The target is the 5' nucleotidase, deoxy (Pyrimidine), type C protein (NT5C) from Bacteroidales.

Target sequence: MMKVIFLDFDGVMDTAYYDHVLAKEGKPGNDEYGCVFDPNCIKNLKHIIDETGADIVVSSSWKYLMSYQDFLNMWKDRGLPGFVTDVTPEPPNRRNRGDEIDAWIEECRTECLYIIIDDLEANNFNEHQIPRLLIVNPFVGLDEDIAEKAIALLNSPENQRLSMQKENCFGWRSDNSCHEDFCFSNSNV

Starting minibinder: SERRERMREIIRLMMEFLERIVADNPELRELSNEELEEYLNKKAVEMVDEAYAQVEMEEEDREEDKAYSRAVGKEIVQQIIKKMRFQQALQ

Predicted complex (target, then binder):
């Protein structure tokens, strides 16, 4: 029902390629919020949102540097597409990033279709999440290929039932529930 | 909560610490990915443990927050190494 992008930033929205371009042009790679995002990644994020209506939940180490309000200010000031509706929580006994995502889904009262866009290796996520995981190349980040896969996953629930078998490398899908209430009330702001 | 804000502050300091180590010690680029990961993880754990040793908190909570911070550190180290290798390749 609700569509969610769990969005990483480093290596996904900011890229080694664009960092190099900025350095070669003598331009700053940072603003008051941090690394400047690659315009191609911004374009592709917009494309995903335009085609799916997905909301953004921040799943980035930047959450240790910035509050939710800081993310809202950044999205406005940088003119970024879509709507940041939440940040993944910090659950007790967290093993990996996948546990933060699971904690968000468990607290959500609305059933949701989700994807994870991240450059961390699959072992940083949980087995049931793998069918929803899009691992990017941090040199180029969220490119056109990743964007098309994201749209397909968010608009085609049937692909979410494929198992993680050798012959089915697309991935594993499960129906996830998520609450309509966003979990902002549990953040320490 | 003050506990959550403390943990976020320690993690922020750990992230800054690791970036500084890499920036200040270019010879680390000569290590293999495995050697570099082991080295940086060790530095992260030492920094995190030292930081939490100075915090007034319940010991059970301290151990939980240390484990959390260390787990985040492993992920940050992976990101730092990837960034370093791309920078080397572009030179």
């Amino acid at each position: 029902m609700m569509k969610v992008i769990f969005l990483d930033f480093d290596g996904v929205m900011d890229t080694a390629y664009y960092d190099h371009v900025l350095a070669k042009e003598g331009k700053p790679g940072n603003d008051e919020y941090g690394c400047v995002f690659d315009p191609n990644c911004i374009k592709n994020l917009k494309h995903i949102i335009d085609e799916t209506g997905a909301d953004i939940v921040v799943s980035s180490s930047w959450k240790y540097l910035m509050s939710y309000q800081d993310f809202l200010n950044m999205w406005k000031d940088r003119g970024l597409p879509g709507f940041v509706t939440d940040v993944t929580p910090e659950p007790p006994n967290r093993r990996n990033r996948g546990d933060e995502i699971d904690a968000w889904i468990e607290e959500c009262r609305t059933e949701c279709l989700y994807i994870i866009i991240d450059d961390l290796e699959a072992n940083n996520f949980n087995e049931h999440q793998i069918p929803r995981l899009l691992i990017v190349n941090p040199f180029v980040g969220l490119d056109e290929d990743i964007a098309e896969k994201a749209i397909a996953l968010l608009n085609s629930p049937e692909n979410q039932r494929l198992s993680m078998q050798k012959e089915n490398c697309f991935g594993w899908r499960s129906d996830n529930s998520c609450h309509e209430d966003f979990c902002f009330s549990n953040s320490n702001v | 909560s003050e506990r959550r804000e403390r943990m976020r502050e320690i993690i922020r300091l750990m992230m800054e610490f690791l970036e500084r180590i890499v920036a200040d010690n270019p010879e680390l680029r000569e290590l293999s990915n495995e050697e570099l990961e082991e080295y940086l993880n060790k530095k992260a754990v030492e920094m995190v443990d030292e930081a939490y040793a100075q915090v007034e908190m319940e010991e059970e909570d301290r151990e939980e927050d240390k484990a959390y911070s260390r787990a985040v550190g492993k992920e940050i180290v992976q990101q730092i190494i990837k960034k370093m290798r791309f920078q080397q390749a572009l030179q």

All structures and outcomes described here are computed predictions, unverified by measurement.

The first design changes the binder's R to K at position 4 and A to N at position 71. R4 forms a salt bridge with target E90, while A71 grazes target R94 and R95. Relative to the running best, here the starting sequence, the pair probably binds about the same and is not kept. N71 hydrogen-bonds to R94 and the R95 backbone, but K4 hardly reaches E90, so gain and loss may cancel.

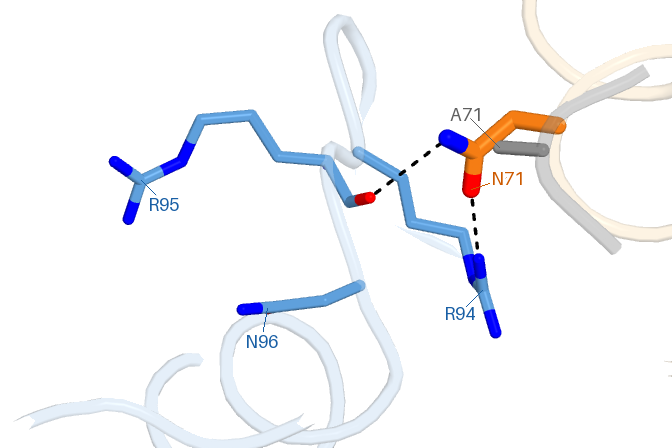
A to N at position 71, with the old side chain gray, the new one orange and target R94, R95 and N96 blue. Dashes in these pictures mark polar contacts in a single prediction; the discussion ignores those that don't recur across predictions.

The next design combines Y to E at position 68 with A to G at position 71. Unlike the lightly engaged A71, Y68 hydrogen-bonds to target Y64 and E100 and lies against Y64, E90 and R94. In predicted binding, this is a large step backward from the running best. No reliable pose emerges. Trading an aromatic ring for a negative charge near two glutamates is a plausible cause, though glycine may also loosen the helix.

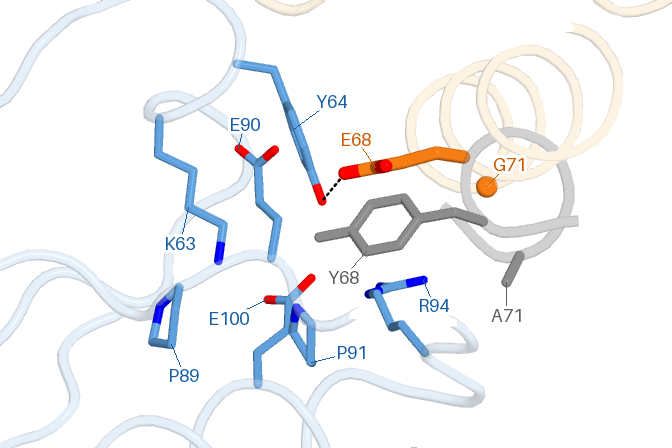
Y to E at position 68 and A to G at position 71, near target Y64, E90, R94 and E100.

E to N at position 64 alters a binder residue that rests on target P92. Following this replacement, modelled binding is essentially unaltered, and the glutamate stays. The asparagine only brushes target N93, which suggests that the proline contact contributes little.

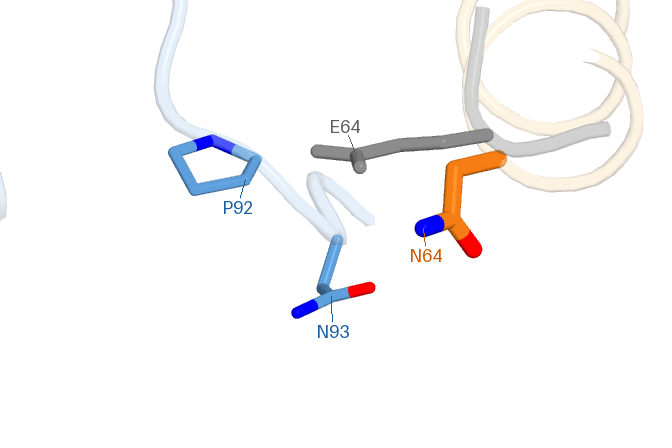
E to N at position 64, beside target P92 and N93.

I to G at position 11 removes a side chain that leans on target Y64. Against the running best, the prediction is roughly equivalent, and isoleucine is retained. The binder shifts: G11 skims target L65, and binder R8 settles against target L65, M66 and S67, perhaps compensating for the lost packing.

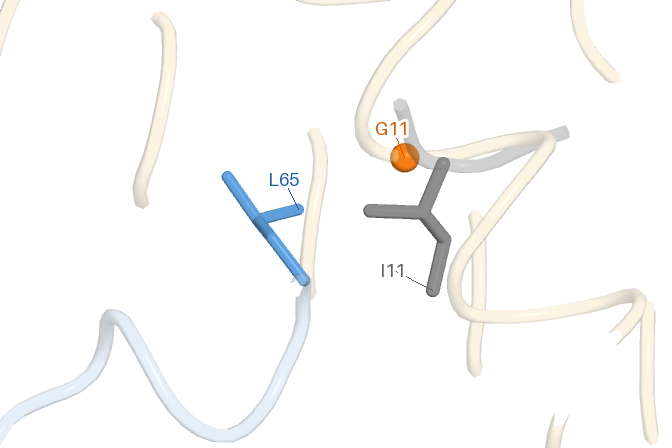
I to G at position 11 near target L65, with the old binder laid onto the new pose.

R to E at position 8 comes with F to K at position 86. R8 pairs with target E90 and hydrogen-bonds to the backbone of K63 and M66; F86 covers target A16, P138 and F139. In this variant, the predicted interaction is greatly weakened, with no dependable pose. Repulsion from E90 or a charge on the nonpolar patch could each be responsible.

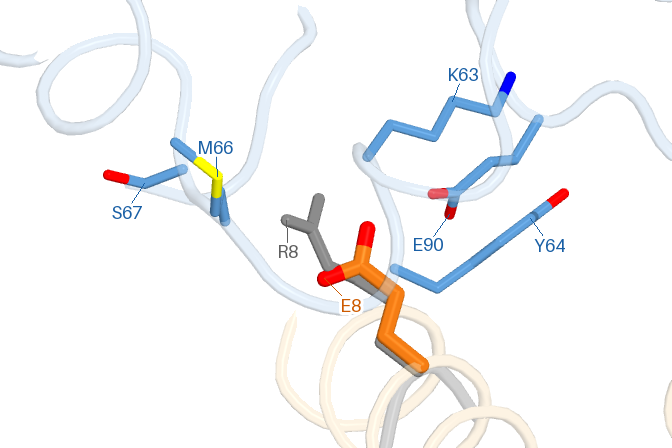
R to E at position 8, laid onto the earlier pose near target K63, M66 and E90.

Another design makes I to M at position 11 and Q to V at position 79, where the original residues touch target Y64 and L120, respectively. Its modelled interaction loses much strength against the running best, and its placement is uncertain. Valine may suit the target aspartates near position 79 poorly, but its effect cannot be separated from that of methionine.

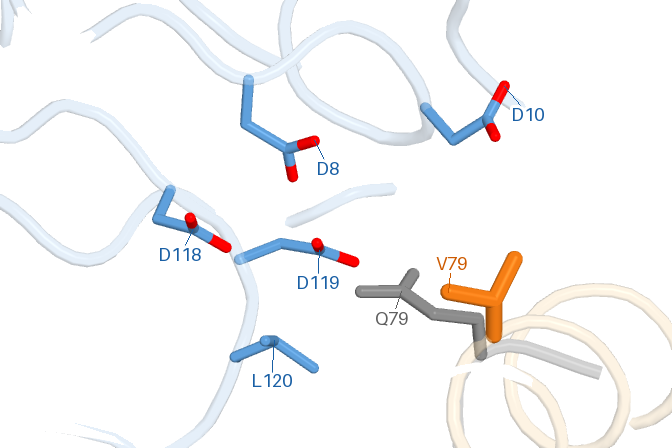
Q to V at position 79, laid onto the earlier pose near target D8, D10, D118, D119 and L120.

Q to L at position 78 replaces an amide that hydrogen-bonds to target N124. Relative to the running best, this design probably binds far worse. It cannot be placed with confidence, but leucine has no way to make that bond, which may explain the loss.

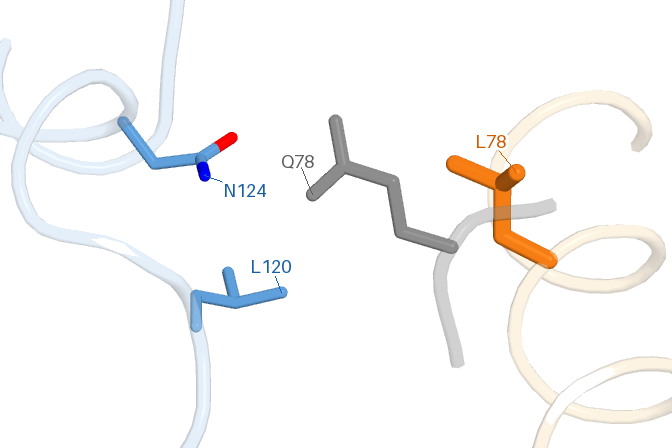
Q to L at position 78, beside target L120 and N124.

S to L at position 1 accompanies Q to M at position 79. S1 lies in a loop without steady target contact, and Q79 rests against target L120. In terms of computed binding, the pair falls far behind the running best and has no settled pose. Suspicion falls on the lost polar group at position 79, although neither replacement is tested alone.

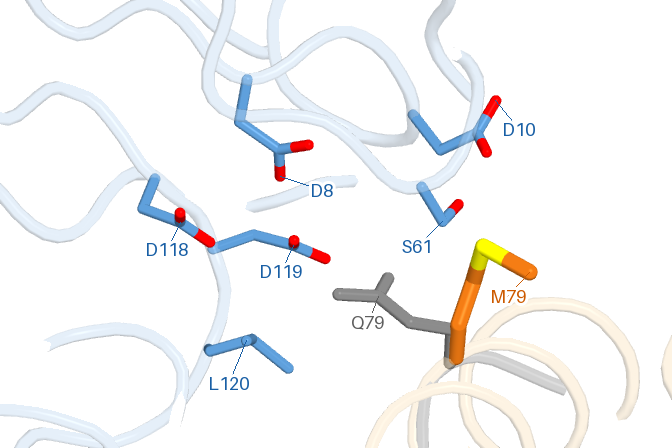
Q to M at position 79, laid onto the earlier pose near target D8, D118, D119 and L120.

Q to Y at position 78 puts an aromatic ring in place of the binder's hydrogen-bond partner for target N124. Following this replacement, predicted binding is sharply reduced, and new contacts cannot be assigned. Tyrosine can form hydrogen bonds, so glutamine's size and reach probably matter as well as its polarity.

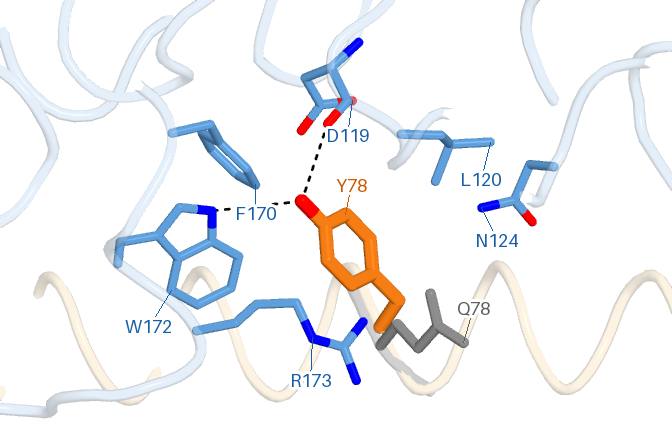
Q to Y at position 78, near target L120, N124, F170 and W172.

M to T at position 15 is paired with Q to F at position 79. M15 lies against target S61 and L65, and Q79 against target L120. Versus the running best, the pair is predicted to be much weaker, without a trustworthy pose. Threonine may be too short to reach L65, or phenylalanine may fit badly among the aspartates.

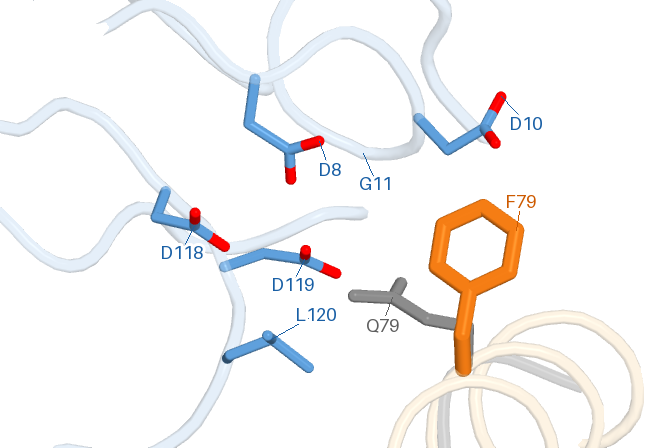
Q to F at position 79, laid onto the earlier pose near target D8, D10, D118 and D119.

The next replacements are E to R at position 5, which has no steady target contact, and I to L at position 11, which meets target Y64. In this variant, the modelled interaction is severely weakened. No clear pose is available to explain why, and either the charge reversal or the altered branching could contribute.

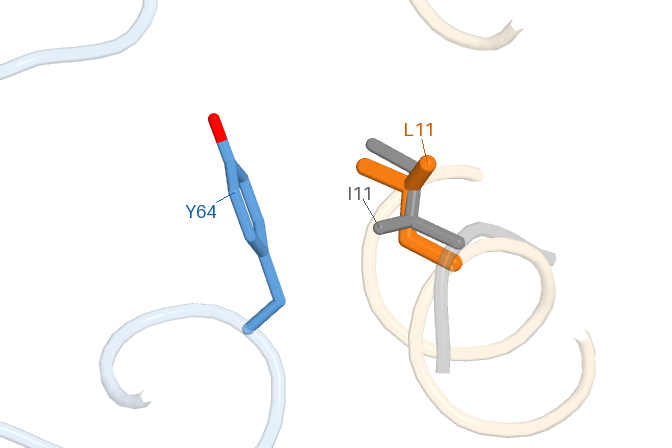
I to L at position 11, beside target Y64.

M to L at position 15 and E to Y at position 64 change the binder residues that meet target S61 and L65 in the first case and P92 in the second. The predicted interaction loses considerable strength against the running best, leaving the geometry unresolved. Since asparagine is tolerated at position 64, tyrosine's bulk or leucine's shape is a likelier cause than the missing glutamate.

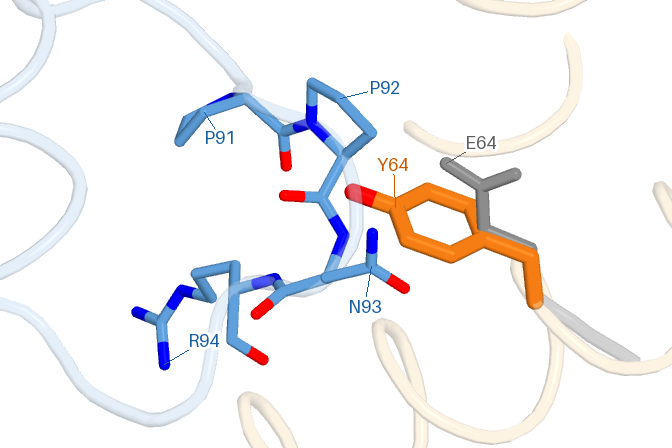
E to Y at position 64, laid onto the earlier pose near target P91, P92, N93 and R94.

I to W at position 11 enlarges the side chain facing target Y64. Relative to the running best, it probably binds much worse, and no convincing pose is found. Crowding is a reasonable inference: glycine is tolerated here, whereas designs with methionine, leucine or tryptophan, which carry bulk farther from the backbone, all fare poorly.

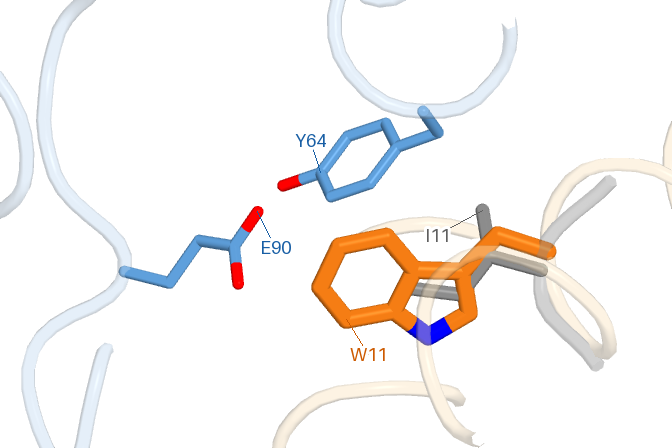
I to W at position 11, laid onto the earlier pose near target Y64 and E90.

L to R at position 90 changes a residue near the binder's C terminus that sits on target H20 and F139. For predicted binding, this is a long step back from the running best. The arginine's contacts are uncertain, but these two rings probably favor a compact nonpolar partner over a long, charged one.

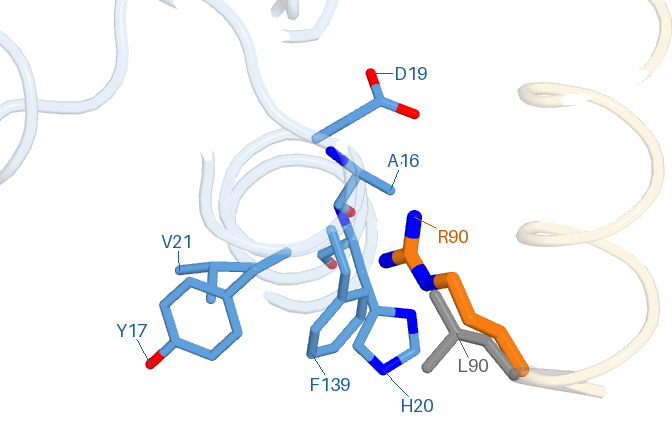
L to R at position 90, near target A16, H20 and F139.

F to L at position 86 trims the side chain covering target A16, P138 and F139. Following this replacement, modelled binding is enhanced, and the design becomes the running best. L86 still meets A16 and P138. Elsewhere, binder E75 gains a salt bridge to target R97, and binder V72 and K82 settle against target R94 and P138, although binder R8 loses its packing against target E90. A smaller hydrophobic residue may let the fourth helix seat more closely.

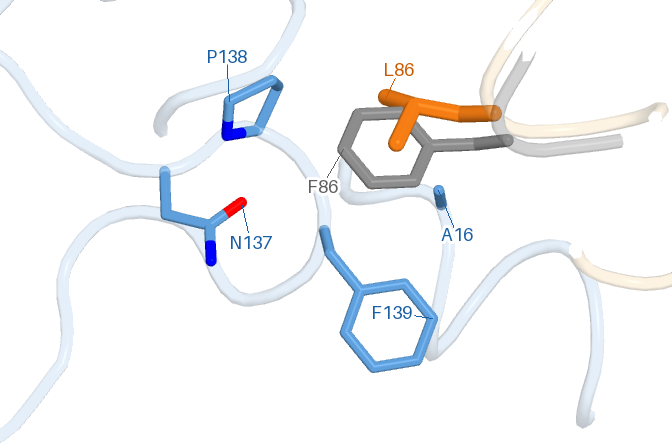
F to L at position 86, beside target A16, P138 and F139.

With L86 carried forward, R to Q at position 8 neutralizes a residue that forms a salt bridge with target E90. Compared with the running best, predicted binding is weaker, so arginine stays. Q8 touches and hydrogen-bonds to E90, but binder M7, M15 and Y68 lose contact with target E90, Y64 and P91, respectively. A positive charge seems useful here, consistent with the earlier glutamate design.

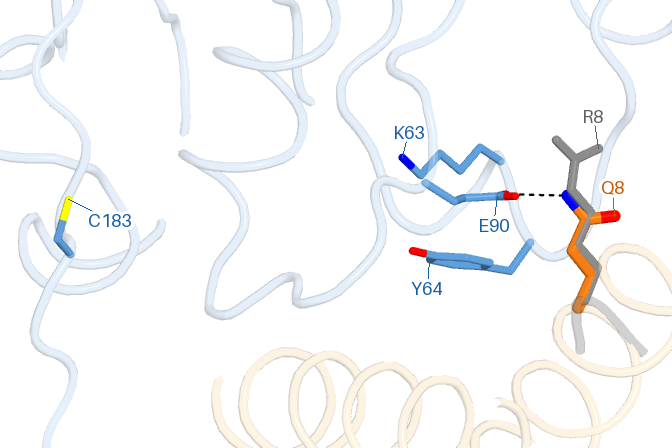
R to Q at position 8, near target K63, Y64 and E90.

R to K at position 6 comes with Q to K at position 79. In the running best, R6 has no steady target contact, and Q79 only skirts target D8, S61, R97, D119 and L120. In this variant, the predicted interaction is strengthened, and both replacements are carried forward. K79 forms salt bridges with target D8, D118 and D119, hydrogen-bonds to the D10 backbone and lies along L120. Matching this acidic pocket apparently outweighs the nearby positive charge of target R97 and the loss of salt bridges from binder E75 and K82 to target R97 and D119. K6 still has no steady contact, so K79 is the likelier cause, though it is not tested alone.

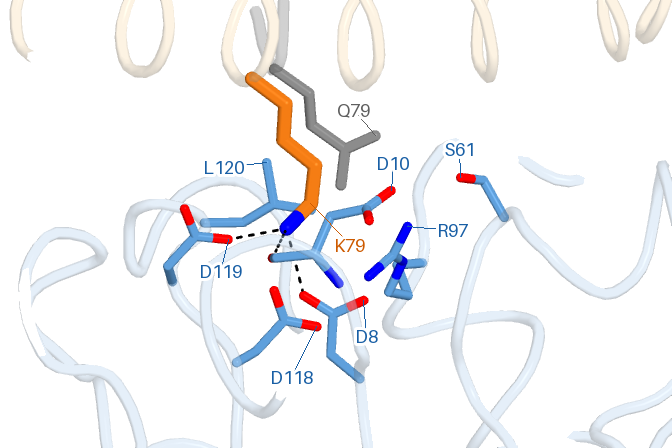
Q to K at position 79, among target D8, D10, R97, D118, D119 and L120.

M to A at position 15 is combined with Q to K at position 78. M15 touches target L65, while Q78 rests on target L120 and hydrogen-bonds to N124. The modelled interaction loses strength against the running best, and neither replacement is kept. A15 makes no steady contact, and K78 merely grazes target L120, E121, N123 and N124. Lost packing and the lost hydrogen bond may both contribute.

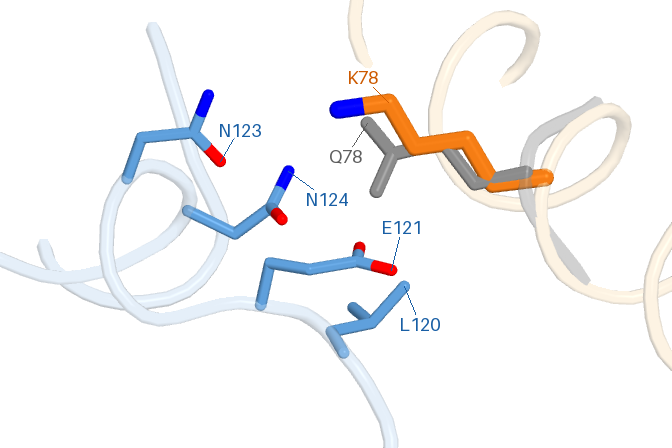
Q to K at position 78, near target L120, E121, N123 and N124.

The best design overall carries R to K at position 6, Q to K at position 79 and F to L at position 86. It is predicted to bind far better than the starting sequence, with a confidently modelled interface.

Final sequence: SERREKMREIIRLMMEFLERIVADNPELRELSNEELEEYLNKKAVEMVDEAYAQVEMEEEDREEDKAYSRAVGKEIVQKIIKKMRLQQALQ

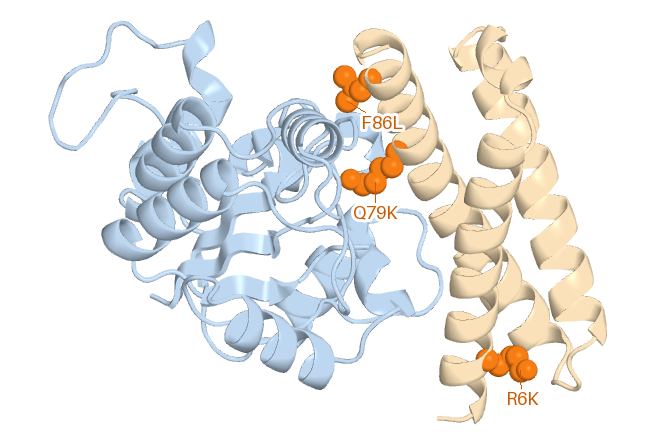
The final complex, with the target pale blue, the binder pale orange and side chains that differ from the start as orange spheres.

The predictions favor a binder whose fourth helix matches the target's changing chemistry along its length. Lysine at position 79 suits the acidic pocket of target D8, D118 and D119, and glutamine at position 78 suits target N124. Leucines at positions 86 and 90 cover the patch formed by target A16, H20, P138 and F139. Tyrosine at position 68 bonds to target Y64 and E100, while binder V72 and E75, neither of them varied, engage target R94. On the first helix, the favored residues are arginine at position 8 for target E90 and, less certainly, methionine at position 15 for target L65.

The clearest things to avoid, judging by predictions for single replacements, are tryptophan at position 11, leucine or tyrosine at 78, arginine at 90 and loss of the positive charge at 8. Paired replacements also argue, more tentatively, against nonpolar residues at position 79, glutamate at 68, lysine at 86 and shorter side chains at 15.